Designing a nanobody against UPF0102 protein HN659_05780

The target is UPF0102 protein HN659_05780 from Gammaproteobacteria: MTTQEAGRQAEARAENFLLKKGFSTVNRNYSWKTGEIDLIMEKKDLLVFVEVRLRQNSDYGSGADSVTYSKQTKIINTAKRYLQTSGHKWKSYRFDVVSIGKQIDWIPGAFTLD

The starting nanobody, numbered sequentially along its chain: QVQLVESGGGLVQPRGSLRLSCAASGFNVGLGYVSWYRQAPGKEREMVSTINALIDDTNYSDSVKGRFTISRDNAKNTVYLHMNSLKPEDTAVYYCNAGPRRDGPWGQGTQVTVSS

The predicted pose of the binder on its target:
């Protein structure tokens, strides 16, 4: 399995996980010159921008993967671009991280603008 | 469950000022879209001001532009409406609401009365 295939499988696993939590998919692999967002999901009036991380080994004791400030900035700026062009009307937004390994580790609200 | 509670209304003289508060629970104002509406007796509820905190976008109706300012305090999870140069026609019940639509549920609001 190639690195690209493993990444696509991780994104599919994360998407299916969130679908089972009651979210709906809005967009996949949205990109702009500012960066990329792996998944954009919604549930009721909440829009969630999701970063999917693939763990290389069984590193369950390390907890959830953290996203660097540089990556957070790219995701936030790309989310702002998405909102400028989408025309959809949500009440609130959130940035989540989903780490994929032997288990799925979901961190709702993993980072904010502050 | 999302709750937004309005406060800060009262009786004020013309050209006076008031600050209304919209305290939120179950909803992060720093990543939310909050609107202020008002409804005068016998009139339709109308938009006054909005803030989309994610993109720092604020809007005002023509009737309040230049006189009202919307702001937020993330630490208190509260959105404010700063009302200056108040006029009798600003008399209304003021409501805050989550999202850009005028859908409910609506709270009781806070009464603002500007004496003539």
């Amino acid at each position: 399995m190639t690195t690209q295939e493993a990444g696509r499988q991780a994104e599919a696993r994360a998407e299916n996980f969130l679908l089972k939590k009651g979210f709906s998919t809005v967009n996949r692999n949205y990109s702009w010159k500012t960066g990329e967002i792996d998944l954009i999901m919604e549930k009721k009036d909440l829009l969630v921008f999701v970063e999917v991380r693939l763990r290389q080994n069984s590193d369950y004791g390390s907890g959830a993967d953290s996203v660097t400030y540089s990556k957070q900035t790219k995701i936030i700026n790309t989310a702002k671009r998405y909102l400028q062009t989408s025309g959809h009307k949500w009440k609130s937004y959130r940035f989540d991280v989903v780490s994929i390994g032997k288990q799925i580790d979901w961190i709702p609200g993993a980072f904010t603008l502050d | 469950q999302v709750q937004l509670v309005e406060s800060g209304g009262g009786l004020v003289q013309p050209r006076g000022s008031l600050r209304l508060s919209c305290a939120a629970s179950g909803f992060n104002v720093g990543l939310g879209y909050v609107s202020w509406y008002r409804q005068a007796p016998g009139k339709e509820r109308e938009m006054v001001s909005t803030i989309n905190a994610l993109i720092d976008d604020t809007n005002y109706s023509d009737s309040v532009k230049g006189r009202f300012t919307i702001s937020r305090d993330n630490a208190k999870n509260t959105v404010y409406l700063h009302m200056n140069s108040l006029k009798p026609e600003d008399t209304a019940v003021y409501y805050c609401n989550a999202g850009p639509r005028r859908d409910g549920p609506w709270g009781q609001g806070t009464q603002v009365t500007v004496s003539s």

All structures and binding outcomes here are computer predictions, based on a model's assessment of the interface rather than on measurement.

What does the binder replacement Leu31Arg do in round 1? In the starting design, which serves as the baseline, Leu31 in CDR1 rests against target Tyr93 and Thr112, and its backbone hydrogen-bonds to that of Tyr93.

Result: A large predicted loss, so Leu31 stays. The variant has no reliable placement on the target. A long, charged side chain probably suits this partly nonpolar spot poorly.

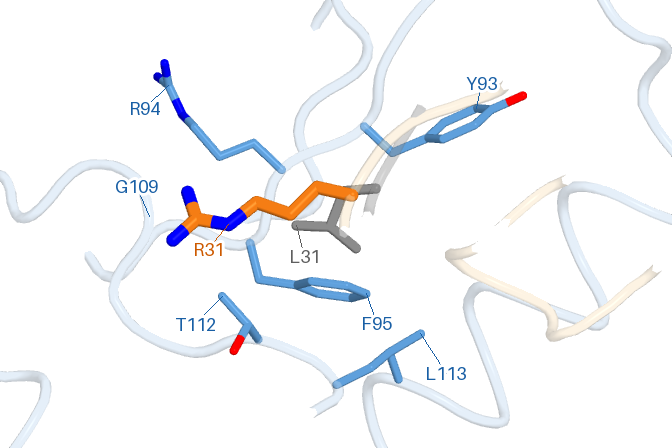
Binder Leu31Arg, with the old side chain gray, the new one orange, and target residues including Tyr93, Phe95 and Thr112 blue. In every panel, a dashed line is a polar contact in that particular model; the text goes by what most predictions agree on, which may be fewer bonds.

How do Phe27Ile and Gly99Ala fare together in round 2? The binder's Phe27, in CDR1, lies against target Lys91 and Ser92, while its Gly99, in CDR3, only grazes target Trp90 and Lys91.

Result: The pair is strongly disfavored by the calculation and is dropped. No dependable bound structure emerges. Losing the aromatic ring or stiffening CDR3 could each be responsible.

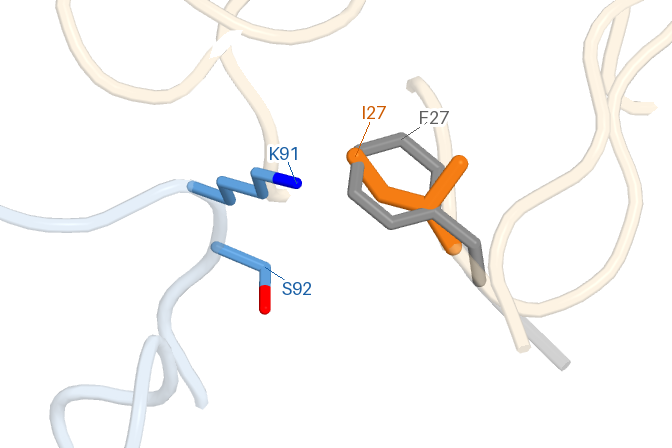
Binder Phe27Ile beside target Lys91 and Ser92.

What if round 3 combines Phe27Pro with Asn52Phe? Binder Phe27 contacts target Lys91 and Ser92, and binder Asn52, in CDR2, both touches target Tyr93 and hydrogen-bonds to it.

Result: The predicted effect is strongly negative, and the baseline stands. The binding arrangement becomes uncertain. Proline may distort CDR1, and phenylalanine cannot make asparagine's side-chain hydrogen bonds, but their effects cannot be separated.

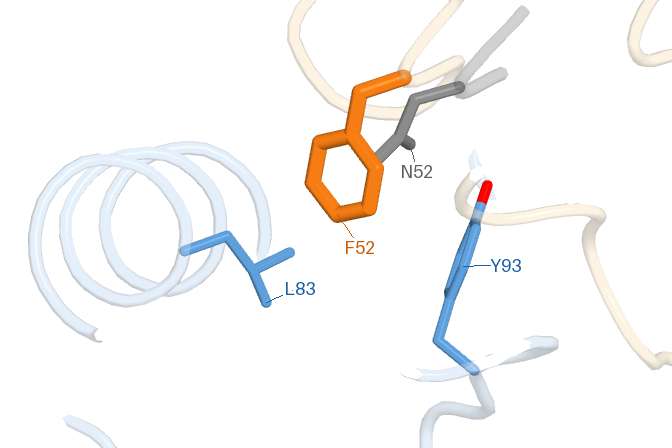
Binder Asn52Phe with target Leu83 and Tyr93.

What follows from Leu31Tyr and Ile55Gln in round 4? Binder Leu31 sits against target Tyr93 and Thr112, and binder Ile55, in CDR2, leans on Lys80 and Leu83 of a target helix.

Result: This combination is predicted to be very damaging and is set aside. The model cannot place the binder with confidence. A bulky ring at 31 might crowd the interface, while a polar amide at 55 might weaken nonpolar packing.

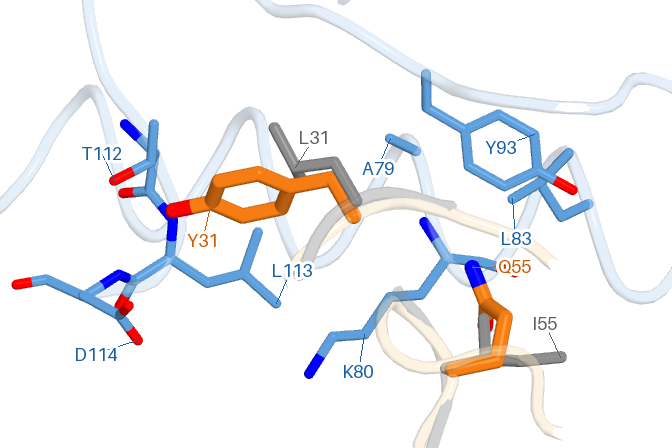
Binder Leu31Tyr and Ile55Gln, overlaid on the baseline pose, near target Lys80, Leu83, Tyr93 and Thr112.

Where do Asn52Ser and Arg101Asn lead in round 5? Binder Asn52 hydrogen-bonds to target Tyr93, whereas binder Arg101, in CDR3, merely brushes target Lys89.

Result: The pair is computed to be highly unfavorable, and neither replacement is kept. There is no trustworthy complex to inspect, though serine may be too short to maintain the contact with Tyr93.

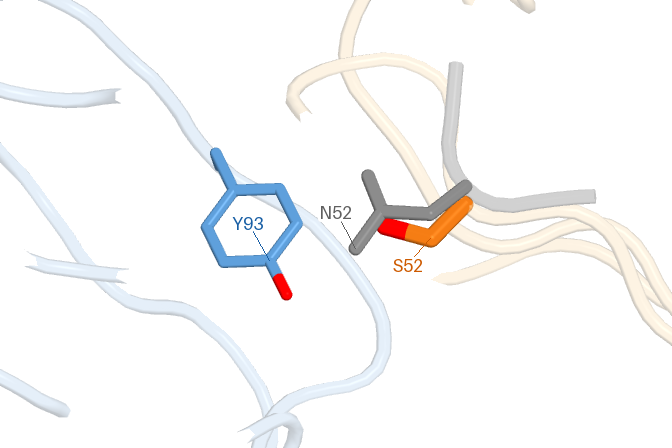
Binder Asn52Ser next to target Tyr93.

What happens with Leu31Ile and Asn52Tyr in round 6? Both original binder residues touch target Tyr93 and hydrogen-bond to it, Leu31 through its backbone.

Result: The calculation strongly disfavors the pair, leaving the baseline unchanged. No clear binding mode appears. Altering the branching at 31 while adding a large ring at 52 may disturb the fit around Tyr93.

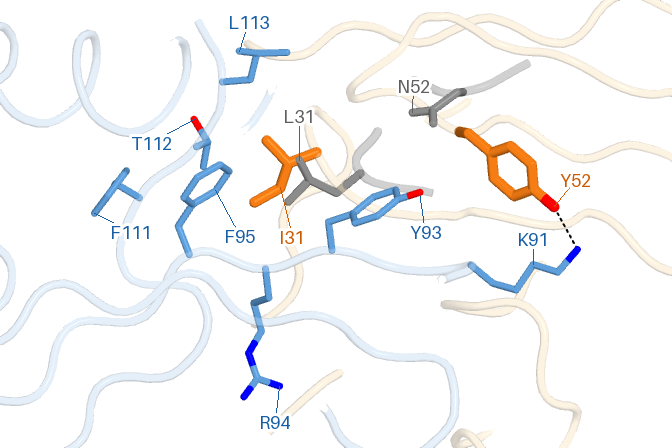
Binder Leu31Ile and Asn52Tyr among target residues including Lys91, Tyr93, Phe95 and Thr112.

What does Arg101Asn do alone in round 7? It removes a positive charge from a binder position that has only marginal contact with target Lys89.

Result: The replacement is predicted to be tolerated, with essentially no change, and the baseline keeps Arg101. Asn101 just skims target Lys91, so this position seems to contribute little. That points to Asn52Ser as the likelier cause of the loss in round 5.

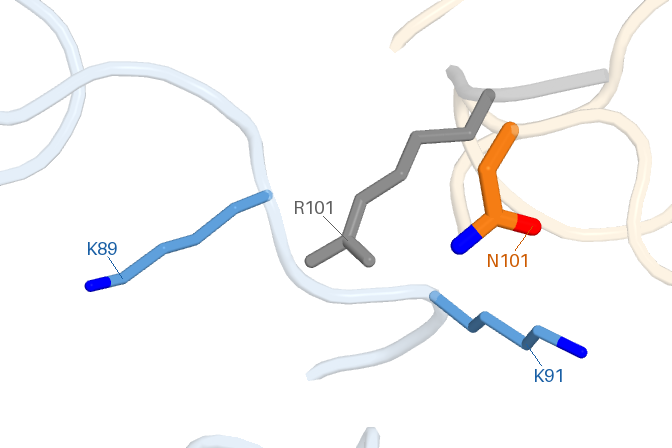
Binder Arg101Asn with target Lys89 and Lys91.

How does the design respond to Gly32Gln in round 8? Binder Gly32, in CDR1, makes only glancing contact with target Lys91 and Ser92.

Result: The predicted loss is large, and glycine remains. The variant finds no well-defined position on the target. Its neighbors, binder residues 31 and 33, both form backbone hydrogen bonds to the target in the baseline, so there may be little room for a long side chain between them.

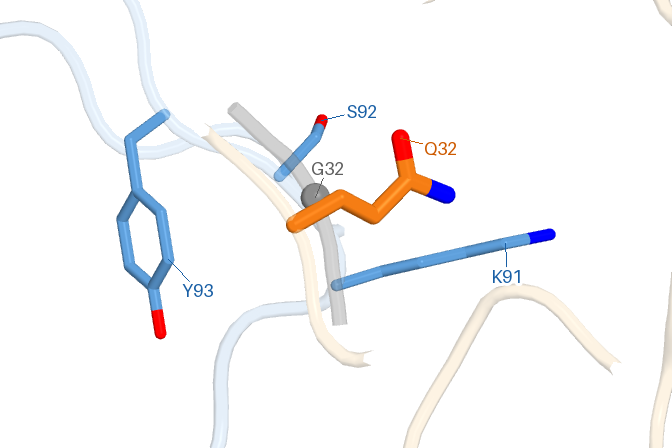
Binder Gly32Gln alongside target Lys91, Ser92 and Tyr93.

What comes of Asn52Leu and Ile55Val in round 9? In the binder's CDR2, Asn52 hydrogen-bonds to target Tyr93 and Ile55 contacts target Lys80 and Leu83.

Result: The pair is computed to be favorable and becomes the baseline. Leu52 gives up the hydrogen bond but nestles against target His88 and Tyr93, and Val55 meets target Leu83 and His88. Binder Leu54 gains contact with target Lys80 and binder Pro100 with target Lys91, while binder Phe27 leaves target Ser92. Nonpolar packing may outweigh the lost bond, although neither replacement can take the credit alone.

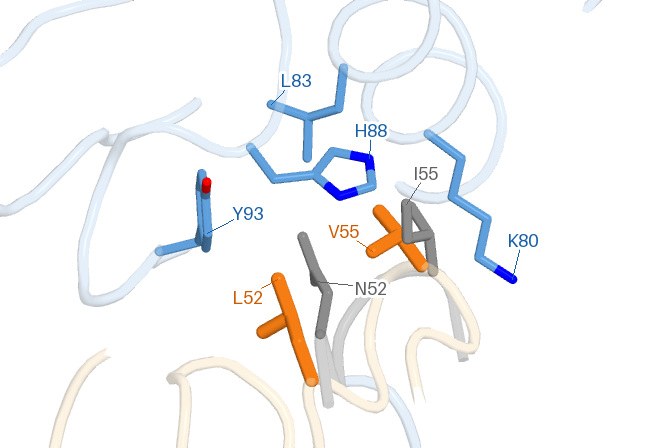
Binder Asn52Leu and Ile55Val with target Lys80, Leu83, His88 and Tyr93.

What is the effect of Tyr33Gly in round 10? Binder Tyr33, in CDR1, now lies against target His88 and Lys91 and shares a backbone-to-backbone hydrogen bond with Lys91.

Result: Removing the ring is predicted to be severely damaging, so Tyr33 is retained. The modelled complex is no longer reliable. Glycine could in principle make the same backbone bond, which suggests that the ring's packing, or a less flexible backbone, matters here.

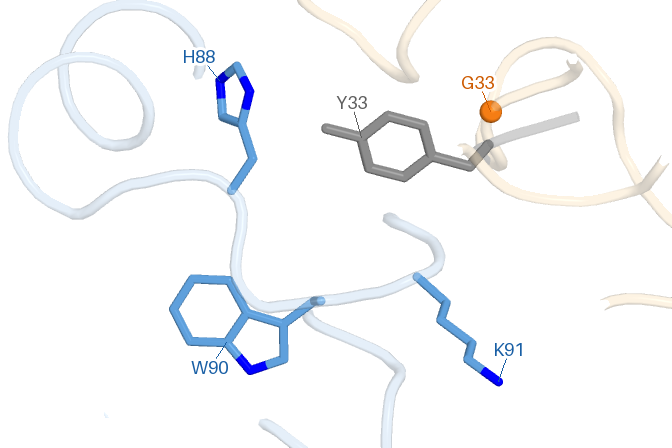
Binder Tyr33Gly near target His88, Trp90 and Lys91.

How do Leu54Ile and Gly99Ser compare with the baseline in round 11? Binder Leu54, in CDR2, reaches target Lys80, Leu83, Tyr93, Phe95 and Leu113, while binder Gly99 scarcely meets target Lys91.

Result: The predicted effect is about neutral, and neither is carried forward. Ile54 keeps Leu83, Phe95 and Leu113 but loses Lys80 and Tyr93. Ser99 settles against Lys91 as binder Pro100 loses that contact. The hydrophobic patch seems to accept either isomer at 54, though opposing effects could be cancelling.

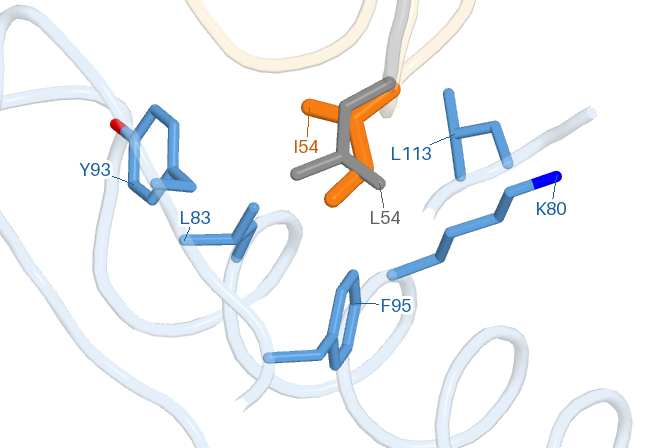
Binder Leu54Ile amid target Lys80, Leu83, Tyr93, Phe95 and Leu113.

What does Leu31Val bring in round 12? Binder Leu31 currently touches target Tyr93, Phe95, Thr112 and Leu113, and retains its backbone hydrogen bond to Tyr93.

Result: A predicted gain, and Val31 joins the baseline. It keeps only the backbone bond, and the binder shifts on the target. Binder Leu54 trades target Lys80 and Leu83 for Arg94 and Thr112, and packing against target Lys91 passes from binder Tyr33 to binder Phe27. The shorter side chain may let the binder seat differently, consistent with the losses in variants carrying larger residues here, but the contacts alone do not explain the gain.

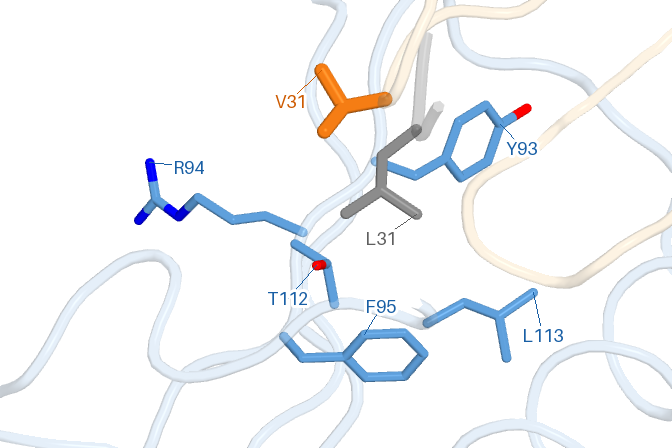
Binder Leu31Val with target Tyr93, Arg94, Phe95, Thr112 and Leu113.

What if round 13 pairs Gly32Ala with Asp56Gly? Binder Gly32 lightly brushes target Lys91 and Ser92. Binder Asp56, in CDR2, touches target Leu113 and makes a backbone hydrogen bond to target Lys80.

Result: The pair is predicted to be advantageous, and both enter the baseline. Ala32 only grazes Lys91, while Gly56 keeps the bond to Lys80 and loses Leu113. Binder Tyr33 gains a hydrogen bond to target His88 and packing against target Tyr93, but loses its backbone bond to Lys91. Binder Phe27 parts from target Lys91, and binder Leu52 from target His88. Alanine may steady CDR1, or glycine may ease a turn in CDR2; their contributions are not isolated.

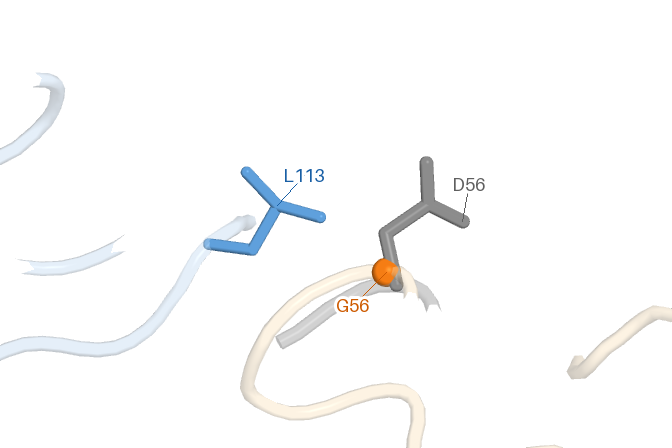
Binder Asp56Gly beside target Leu113.

How do Val31Tyr and Tyr33Arg play out in round 14? Binder Val31 holds the backbone bond to target Tyr93, and binder Tyr33 rests on target His88 and Tyr93 while hydrogen-bonding to His88.

Result: They are computed to be very unfavorable together and are discarded. With the binder's placement in doubt, new contacts cannot be assigned. Tyrosine may be too bulky at 31, and arginine may be a poor substitute for a ring that packs against other rings.

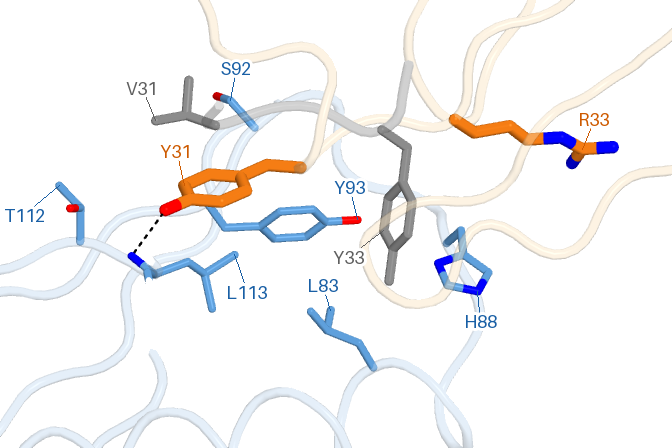
Binder Val31Tyr and Tyr33Arg near target residues including His88, Tyr93 and Thr112.

What about Asp57Leu and Asn59Thr in round 15? Both sit in the binder's CDR2, where Asp57 lies against target Lys80 and Asn59 has only faint contact with target His88.

Result: The predicted effect is sharply negative, so the baseline holds. No convincing bound arrangement is found. Removing a negative charge beside the lysine is a plausible cause, although the replacement at 59 may also contribute.

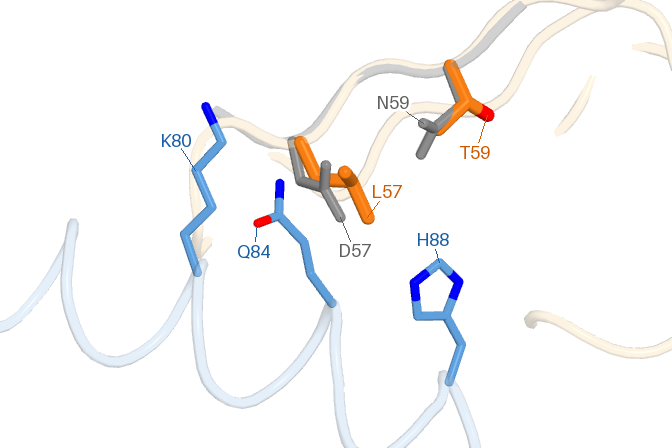
Binder Asp57Leu and Asn59Thr, overlaid on the baseline pose, with target Lys80, Gln84 and His88.

What do Tyr33Asn and Val55Ser do in round 16? Binder Tyr33 engages target His88 and Tyr93, and binder Val55 now sits against target Ile76, Lys80 and Phe95.

Result: A heavy predicted loss, and neither is adopted. The model settles on no reliable complex. Both replacements put smaller, more polar side chains at packing positions, which probably leaves nonpolar target surface poorly covered.

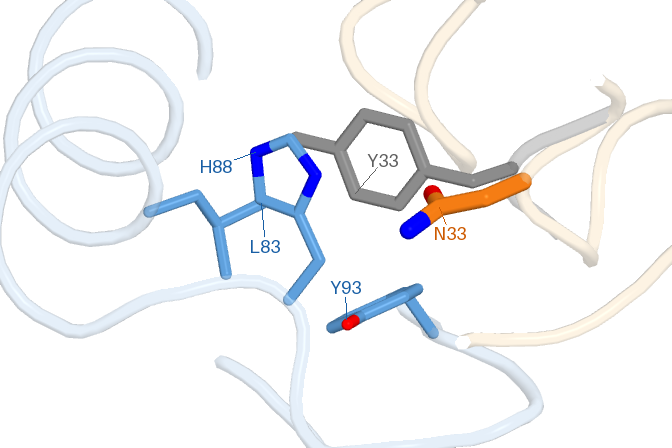
Binder Tyr33Asn, overlaid on the baseline pose, near target Leu83, His88 and Tyr93.

How do Val55Ile and Arg101Tyr fare in round 17? Binder Val55 contacts target Ile76, Lys80 and Phe95, whereas binder Arg101 has no consistent partner on the target.

Result: The pair is heavily disfavored by the calculation, and the baseline is kept. The variant's position on the target is uncertain. Isoleucine occupies position 55 in the starting design, but its surroundings have since changed and may no longer accommodate the extra carbon. An effect of Tyr101 cannot be excluded.

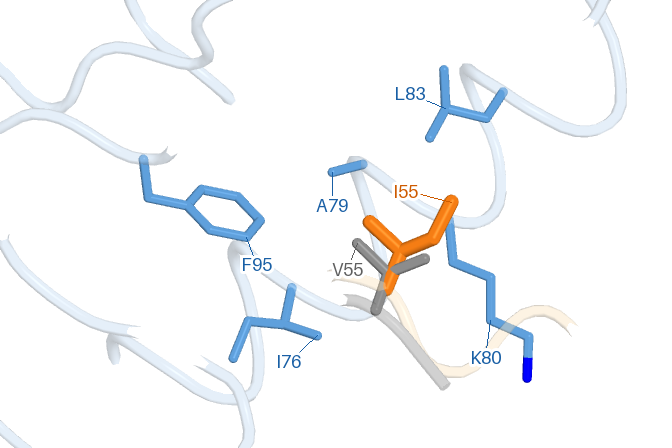
Binder Val55Ile, overlaid on the baseline pose, with target Ile76, Ala79, Lys80, Leu83 and Phe95.

The best design overall carries Leu31Val, Gly32Ala, Asn52Leu, Ile55Val and Asp56Gly. It represents a large predicted gain over the start, and its interface is modelled with confidence.

Its sequence is: QVQLVESGGGLVQPRGSLRLSCAASGFNVGVAYVSWYRQAPGKEREMVSTILALVGDTNYSDSVKGRFTISRDNAKNTVYLHMNSLKPEDTAVYYCNAGPRRDGPWGQGTQVTVSS

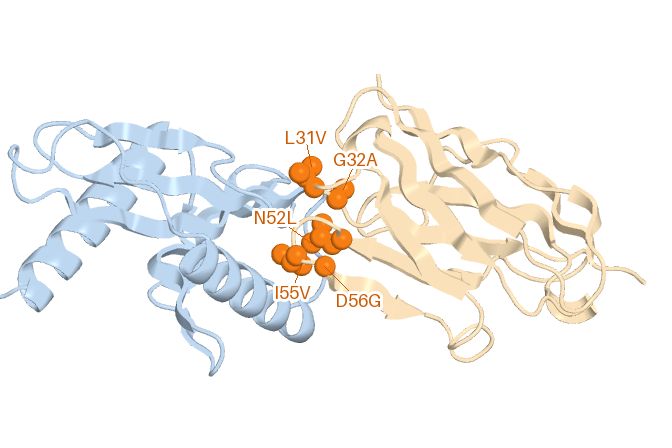
The whole final complex, with the target pale blue, the binder pale orange and side chains that differ from the start as orange spheres.

Against this target, the predictions favor a binder that gathers around the target's strand residues Tyr93 and Phe95. A compact valine is favored at binder position 31, whose backbone pairs with that of Tyr93. Position 33 appears to want tyrosine, which packs against target His88 and Tyr93 and hydrogen-bonds to His88. In CDR2, aliphatic side chains are favored: Leu52 against target Tyr93, Leu54 against target Tyr93, Phe95 and Thr112, and Val55 against target Ile76, Lys80 and Phe95.

Around this core, the favored design has small residues at 32 and 56, with the Gly56 backbone and Asp57 meeting target Lys80. Binder Pro100 rests on target Lys89 and Lys91, and the binder's framework Arg72 forms a salt bridge with target Asp114, although neither is tested by replacement.

The predictions argue most directly against arginine at 31, glutamine at 32 and glycine at 33. Less certainly, because the evidence comes from paired replacements, they also discourage aromatic rings at 31 or 52, serine at 52, polar residues or a return to isoleucine at 55, and giving up binder Phe27 or Asp57.